A nanobody against a Streptomycetaceae anti-sigma factor antagonist

A helical leucine stands out on this anti-sigma factor antagonist from Streptomycetaceae: in the starting model, residues from CDR2, a binding loop of the nanobody, gather around it while CDR3 lies along another helix. All structures and outcomes here come from a predictive model, and none was measured.

Target sequence: MSPMEQNLDVEVEIHDPSTAVVTIQGELDVDTATLLHHHLANQALHGRRHLVLDLSAVGFMDSSGLNVLIRATRETRATGGDLHLAAPTPQVAKLFDLTGLSLTTAVHEDVEAALTALKGAGTPT

Starting nanobody: QVQLVESGGGLVQAGGSLRLSCAASGFTVSNSAIWWYRQAPGKEREWVAAISINGTTTWYADSVKGRFTISRDNAKNTVYLQMNSLKPEDTAVYYCNVIRIDPLFYFLEYWGQGTQVTVSA

Here is the predicted structure of the unmutated complex.
């Protein structure tokens, strides 16, 4: 049974006490969207209010994957933080363009750009 | 209330053409991404074509590329699928699907009831 989970791999890197970078590999669809959501919810439970999702290794996404991203964005913003997307593959970027997802969720060329944007938005002075 | 009504299906001989319509009410099609899906008996549902919220970006499955054209008529609040050079393997129920991503962070997805397309040899 566990071989069925092999369609998605999620790794979490704690960037600082309130920020995590979540690297996703595989396909985001009806079979894997719940696994991703569990990882993101766990970060919120542990105090990470800011999330960067590295999509560079996501080769496929359908409406279930989109739904999870929108739900996670809404949930993260409810904590006072934000969720940013980084490095979508051409196939996934096309889907974002078709749906207008970038109008509601920040999309960046790479993780470094996303982290810079989060620092600019939340940096106290 | 949102409604999607597909029409234009029917029986056609191979090589023929059909034009499917998806008429929307309760929202404007110019604010939504629209997909056509199809499902043949005993097969999984598959994406066929999509048109973006601003109408400038389209997508087609490889199996229909060059034969099918998705378009939008904002004045009639209707999306179309022009199907040319039809083949027996295009036989399926065709569904119109709308996805809206609301700035208030809601994912909204609506489906029509489908229209049957049957392509005879």
């Amino acid at each position: 049974m566990s071989p069925m989970e092999q369609n998605l791999d999620v790794e979490v890197e704690i960037h600082d006490p309130s920020t995590a970078v979540v690297t996703i590999q595989g396909e985001l669809d009806v079979d894997t969207a719940t696994l991703l959501h569990h990882h993101l919810a766990n970060q919120a439970l542990h105090g990470r209010r800011h999330l960067v999702l590295d999509l560079s290794a996501v080769g496929f996404m359908d409406s279930s994957g989109l739904n999870v991203l929108i739900r996670a964005t809404r949930e993260t913003r409810a904590t006072g933080g934000d969720l940013h997307l980084a490095a979508p593959t051409p196939q996934v970027a096309k889907l974002f363009d078709l749906t207008g997802l970038s109008l509601t969720t920040a999309v960046h060329e790479d993780v470094e750009a996303a982290l810079t944007a989060l620092k600019g938005a939340g940096t106290p002075t | 209330q949102v409604q999607l009504v597909e029409s234009g299906g029917g029986l056609v001989q191979a090589g023929g053409s059909l034009r499917l319509s998806c008429a929307a009410s309760g929202f404007t099609v110019s604010n939504s991404a629209i997909w056509w899906y199809r499902q043949a008996p005993g097969k999984e549902r598959e994406w066929v074509a999509a048109i973006s919220i601003n109408g400038t970006t389209t997508w087609y499955a490889d199996s229909v590329k060059g034969r099918f054209t998705i378009s939008r008529d904002n004045a009639k609040n209707t999306v179309y699928l022009q199907m040319n050079s039809l083949k027996p393997e295009d036989t399926a129920v065709y569904y119109c699907n709308v996805i809206r991503i609301d700035p208030l962070f809601y994912f909204l997805e609506y489906w029509g009831q489908g229209t049957q397309v049957t392509v005879s040899a």

That leucine is the target's Leu98. Numbering runs sequentially along each chain, without an antibody scheme. Each variant is built on, and compared with, the best design so far.

What do L104E, F105L and F107L do in CDR3? Together they make a far better predicted binder, and all three are kept. Leu105 retains the phenylalanine's contacts with the target's Arg74 and Arg77, adding Thr104 and a backbone hydrogen bond to Arg74. Leu107 covers less than Phe107, keeping Leu66 and Asn67 but losing Ser63 and Ile70. Glu104 just grazes Arg74. Smaller greasy side chains may seat the loop better, but no single swap can be credited.

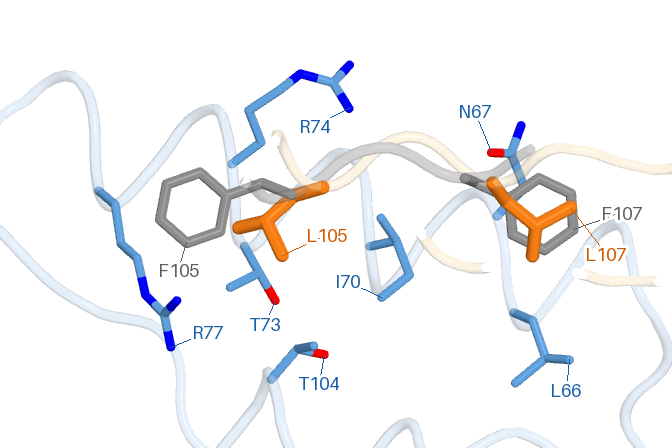
F105L and F107L, with old side chains gray, new ones orange and target residues, including Leu66, Asn67, Arg74 and Arg77, blue. In every panel, a dashed line is a polar contact in that particular model; the discussion ignores those that don't recur across predictions.

How does CDR3 take I101K, L105N and E109T? The modelled interaction gets weaker. The binder's Ile101 rested on the target's Ile70 and Leu101, but Lys101 finds no steady partner, nor does Asn105. Thr109 loses the glutamate's hydrogen bond to the target's Ser63. The nanobody shifts, and its Arg45 forms salt bridges with the target's Glu27 and Asp29, which apparently do not repay the lost packing.

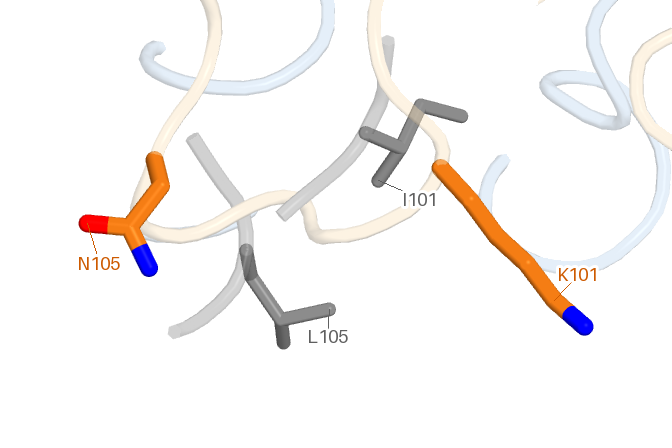
I101K and L105N, with the earlier binder overlaid on the new pose and no target residue near enough to draw.

What about I53A and T56D in CDR2, with E104G in CDR3? The modelled interface deteriorates sharply, and no reliable pose emerges. Of the replaced residues, only Ile53 was well engaged, lying against the target's Thr99 and making a backbone-to-backbone hydrogen bond with Leu98. Shortening it is a plausible cause, though the other swaps may contribute.

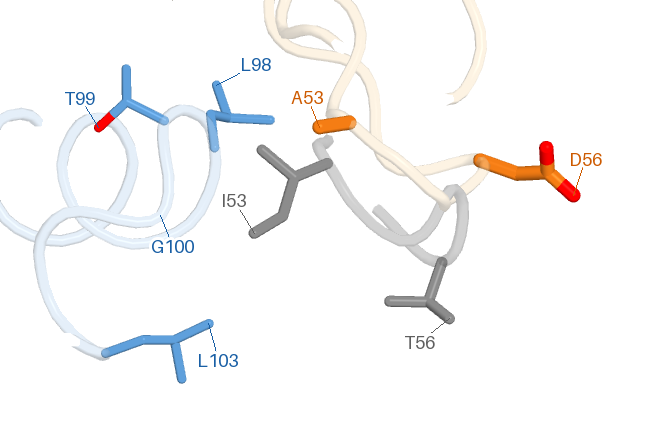
I53A and T56D near the target's Leu98, Thr99 and Gly100.

Suppose I53V and T57S in CDR2 accompany L105F in CDR3? This is predicted to impair binding severely. Val53 keeps the isoleucine's contacts. Ser57 still hydrogen-bonds to the target's Asp97 and adds Lys94, but gives up the threonine's packing on Leu98. Phe105 loses Arg77. These modest changes do not readily explain so large a setback.

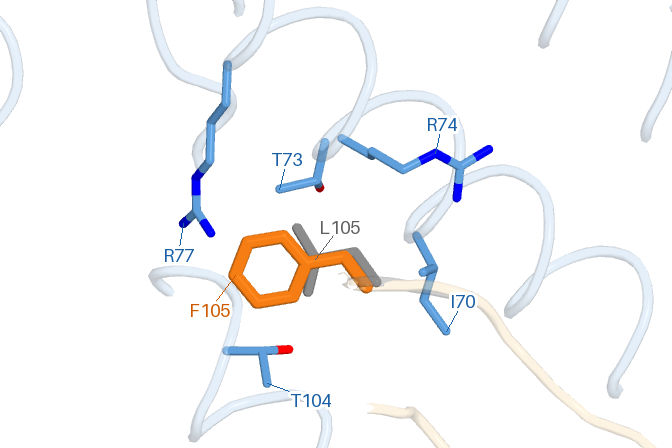
L105F beside the target's Arg74, Arg77 and Thr104.

What follows from W35Q in CDR1? The modelled interface improves, and the swap is carried forward. Trp35 touched the target's Leu95, Leu98 and Thr99, whereas Gln35 touches only Leu98. Elsewhere, the binder's Leu105 gains Thr73 and its Thr57 loses the bond to Asp97. The contacts give no clear reason for the gain; perhaps a slimmer, neutral side chain lets the surfaces settle together.

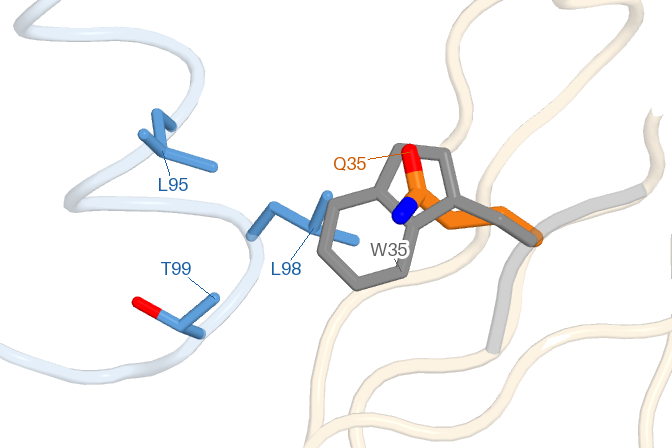
W35Q beside the target's Leu95, Leu98 and Thr99.

How does I101P fare in CDR3? It is predicted to destabilize the complex greatly, leaving no trustworthy pose. Isoleucine offered a branched hydrocarbon to the target's greasy Ile70 and Leu101. Proline has less reach and constrains the backbone, so it may spoil both that packing and the loop's shape.

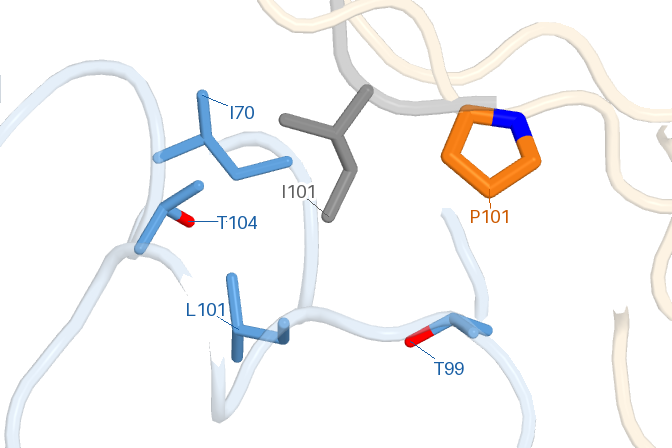
I101P near the target's Ile70 and Leu101.

And I101L, L105Y and Y106T, all in CDR3? The variant is a much poorer predicted binder, and the model cannot place it with confidence. The replaced residues covered the target's Ile70, Leu101, Thr73, Arg74 and Thr104. Leucine branches differently from isoleucine, tyrosine is bulkier than leucine, and threonine lacks the ring that lay on Arg74. Any of these could disturb the fit.

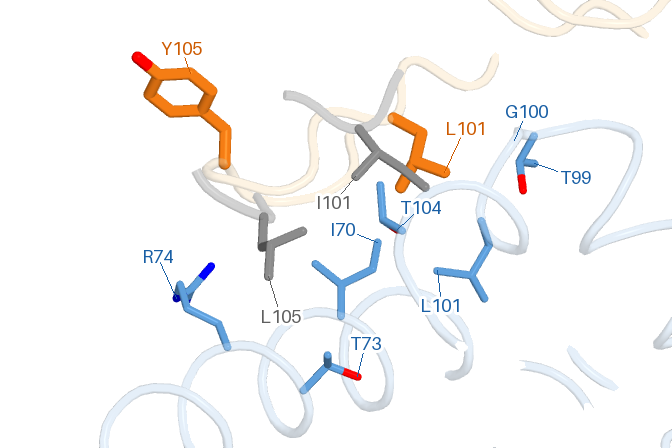
I101L and L105Y near the target's Ile70, Arg74 and Leu101.

What does I53V do alone in CDR2? Predicted binding is essentially unchanged, and the best design so far keeps Ile53. Valine preserves the backbone bond to the target's Leu98 and the packing on Thr99, losing only a contact with Gly100. This suggests that T57S, L105F or the combination caused the earlier setback involving I53V.

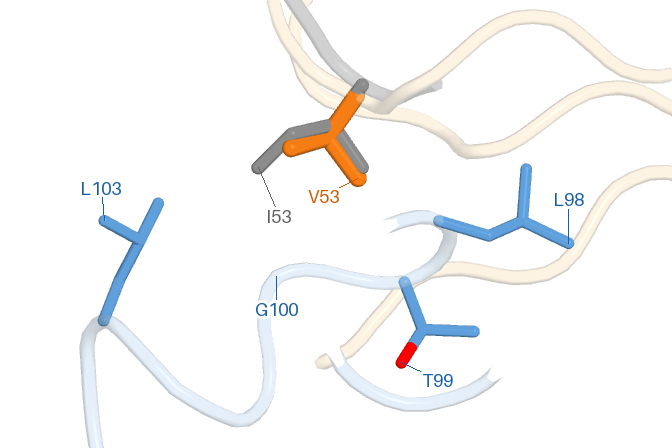
I53V beside the target's Leu98, Thr99 and Gly100.

What if V29I in CDR1 joins S52A and I53A in CDR2? The modelled interaction gets far weaker. Position 29 has no lasting target contact either way, and Ala52 meets the target's Leu98 as serine did. Ala53 keeps the backbone bond but no longer reaches Thr99 or Gly100, making it the likeliest suspect.

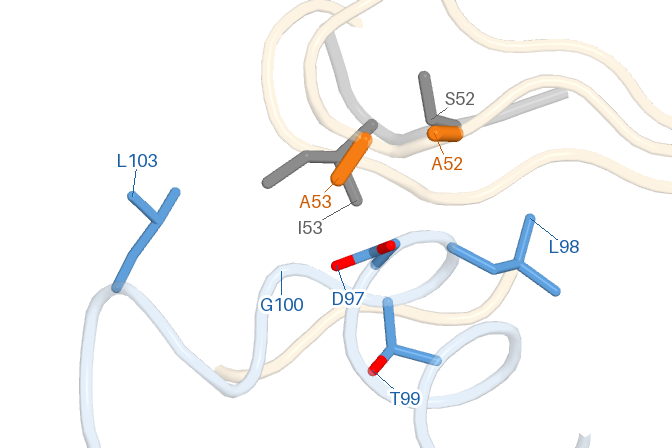
S52A and I53A beside the target's Asp97, Leu98 and Thr99.

How does I53A fare by itself? It is predicted to impair binding heavily. Ala53 holds no steady contact, even through its backbone, and the binder's Ala33 also loses the target's Thr99. Since valine is tolerated, the position seems to need a branched, greasy side chain against Thr99, which may also steady the backbone bond.

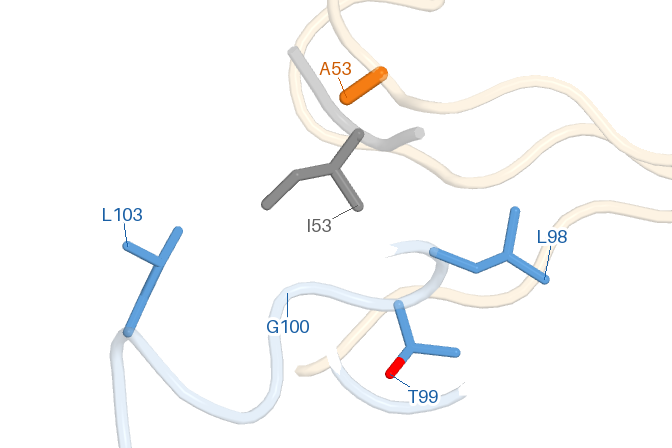
I53A near the target's Leu98, Thr99 and Gly100.

What comes of S52D in CDR2? It is predicted to stabilize the complex and becomes part of the best design so far. Aspartate lies against the target's Leu98 just as serine did, while the binder's Ile53 loses Gly100. No new salt bridge or hydrogen bond to the target appears, so the contacts leave this gain unexplained.

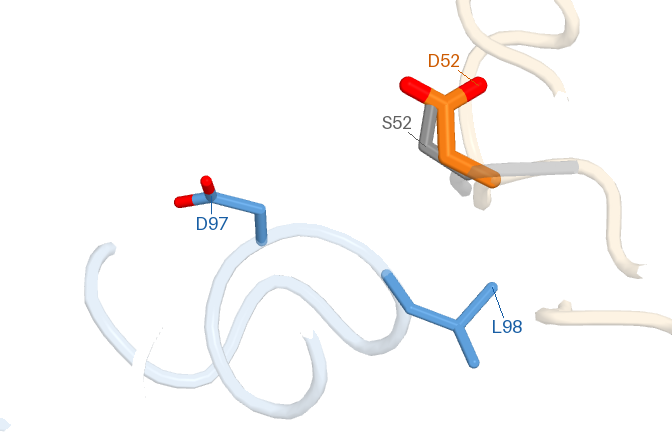
S52D beside the target's Asp97 and Leu98.

What is the effect of L107S in CDR3? The modelled interface deteriorates badly, with no dependable pose. Leu107 spanned the target's Leu66, Asn67 and Ile70. Small, polar serine probably cannot cover this largely hydrophobic stretch of helix.

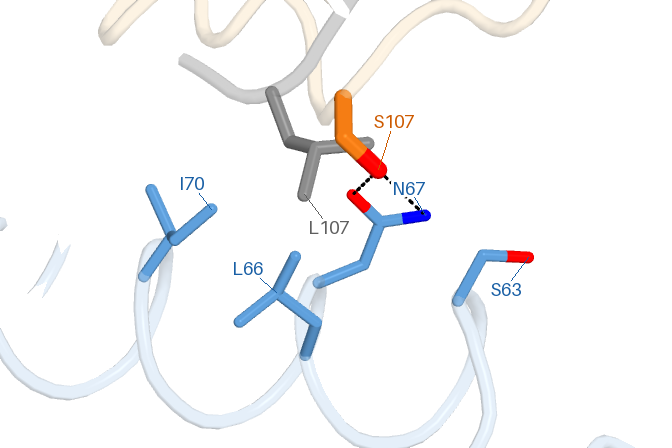
L107S near the target's Leu66, Asn67 and Ile70.

How about Q35D in CDR1? The result is a far poorer predicted binder whose placement is uncertain. Gln35 rested against the target's Leu98. Aspartate is shorter and charged, and may be costly to bury where neutral glutamine and tryptophan both fit. The acid accepted at position 52, also beside Leu98, presumably has different surroundings.

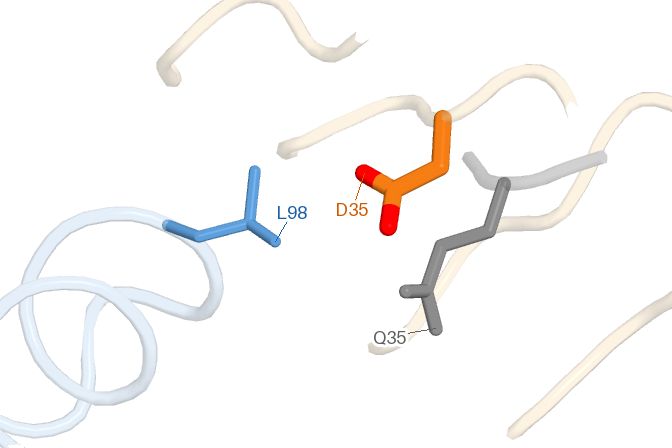
Q35D near the target's Leu98.

What happens with I51L in CDR2 plus L105W and L107Q in CDR3? They are predicted to destabilize the complex markedly. Position 51 only brushes the target's Leu98, before and after. Trp105 adds the target's Ile70 and Leu101 to the leucine's contacts, and Gln107 keeps its predecessor's partners while hydrogen-bonding to the Ser63 backbone. More contacts need not mean a better fit: the large ring may crowd the site, or the amide may suit the greasy patch poorly.

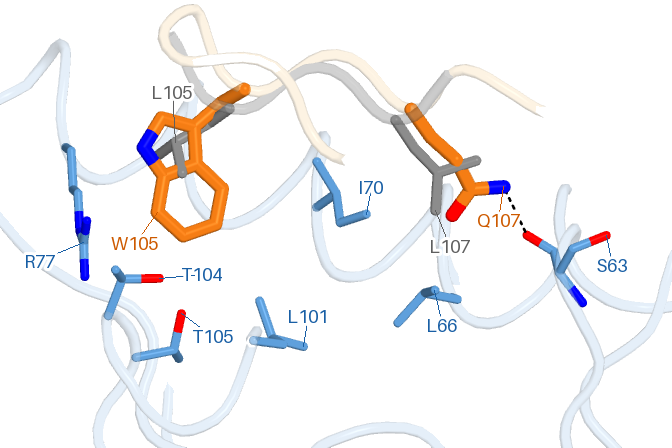
L105W and L107Q among the target's Ser63, Leu66, Ile70, Arg77 and Leu101.

What does Y106E bring to CDR3? The modelled interaction gets weaker. Tyr106 lay against the target's Arg74, while glutamate only skims Arg74 and Ile70. An acid near an arginine looks attractive, but no salt bridge forms, and the flat ring seems the better partner.

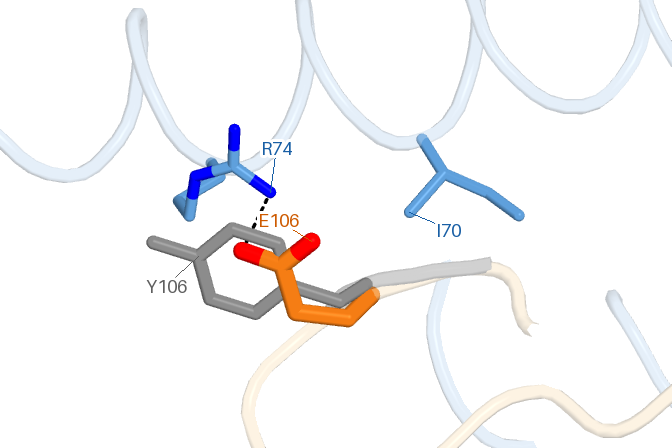
Y106E near the target's Ile70 and Arg74.

The best design overall carries W35Q, S52D, L104E, F105L and F107L. It is a far better predicted binder than the start, with a confidently modelled interface.

Final nanobody: QVQLVESGGGLVQAGGSLRLSCAASGFTVSNSAIQWYRQAPGKEREWVAAIDINGTTTWYADSVKGRFTISRDNAKNTVYLQMNSLKPEDTAVYYCNVIRIDPELYLLEYWGQGTQVTVSA

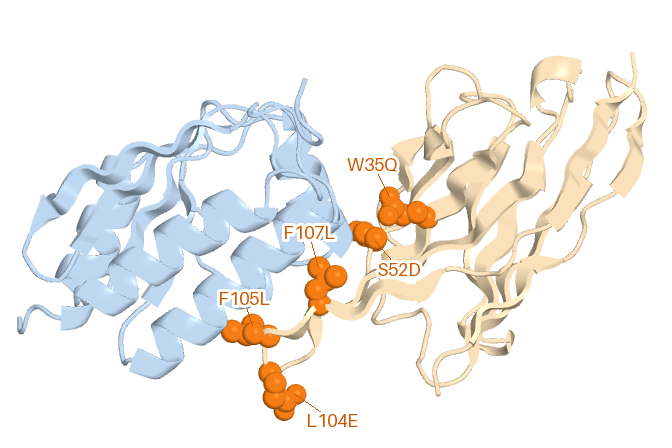
The final complex, with the target pale blue, the nanobody pale orange and side chains that differ from the start as orange spheres.

The predictions favor a binder that covers two patches. Around the target's Leu98 and Thr99, the binder's Ala33, Gln35, Ala50, Asp52, Trp59 and Ile99 form a cradle, and Ile53 adds a backbone hydrogen bond. Position 53 wants isoleucine or valine, position 35 does best with neutral glutamine, and position 52 prefers aspartate to serine.

On the second patch, the predictions favor medium-sized hydrophobic side chains in CDR3: Ile101 on the target's Ile70 and Leu101, Leu105 on Thr73, Arg74, Arg77 and Thr104, and Leu107 on Leu66, Asn67 and Ile70. The binder's Tyr106 supplies a ring against Arg74, and its Glu109 hydrogen-bonds to Ser63.

The models argue against Asp35, Ala53, Pro101, Glu106 and Ser107 in the binder, each tested alone. Aromatic residues or asparagine at 105 also look unpromising, though they were only tested alongside other swaps.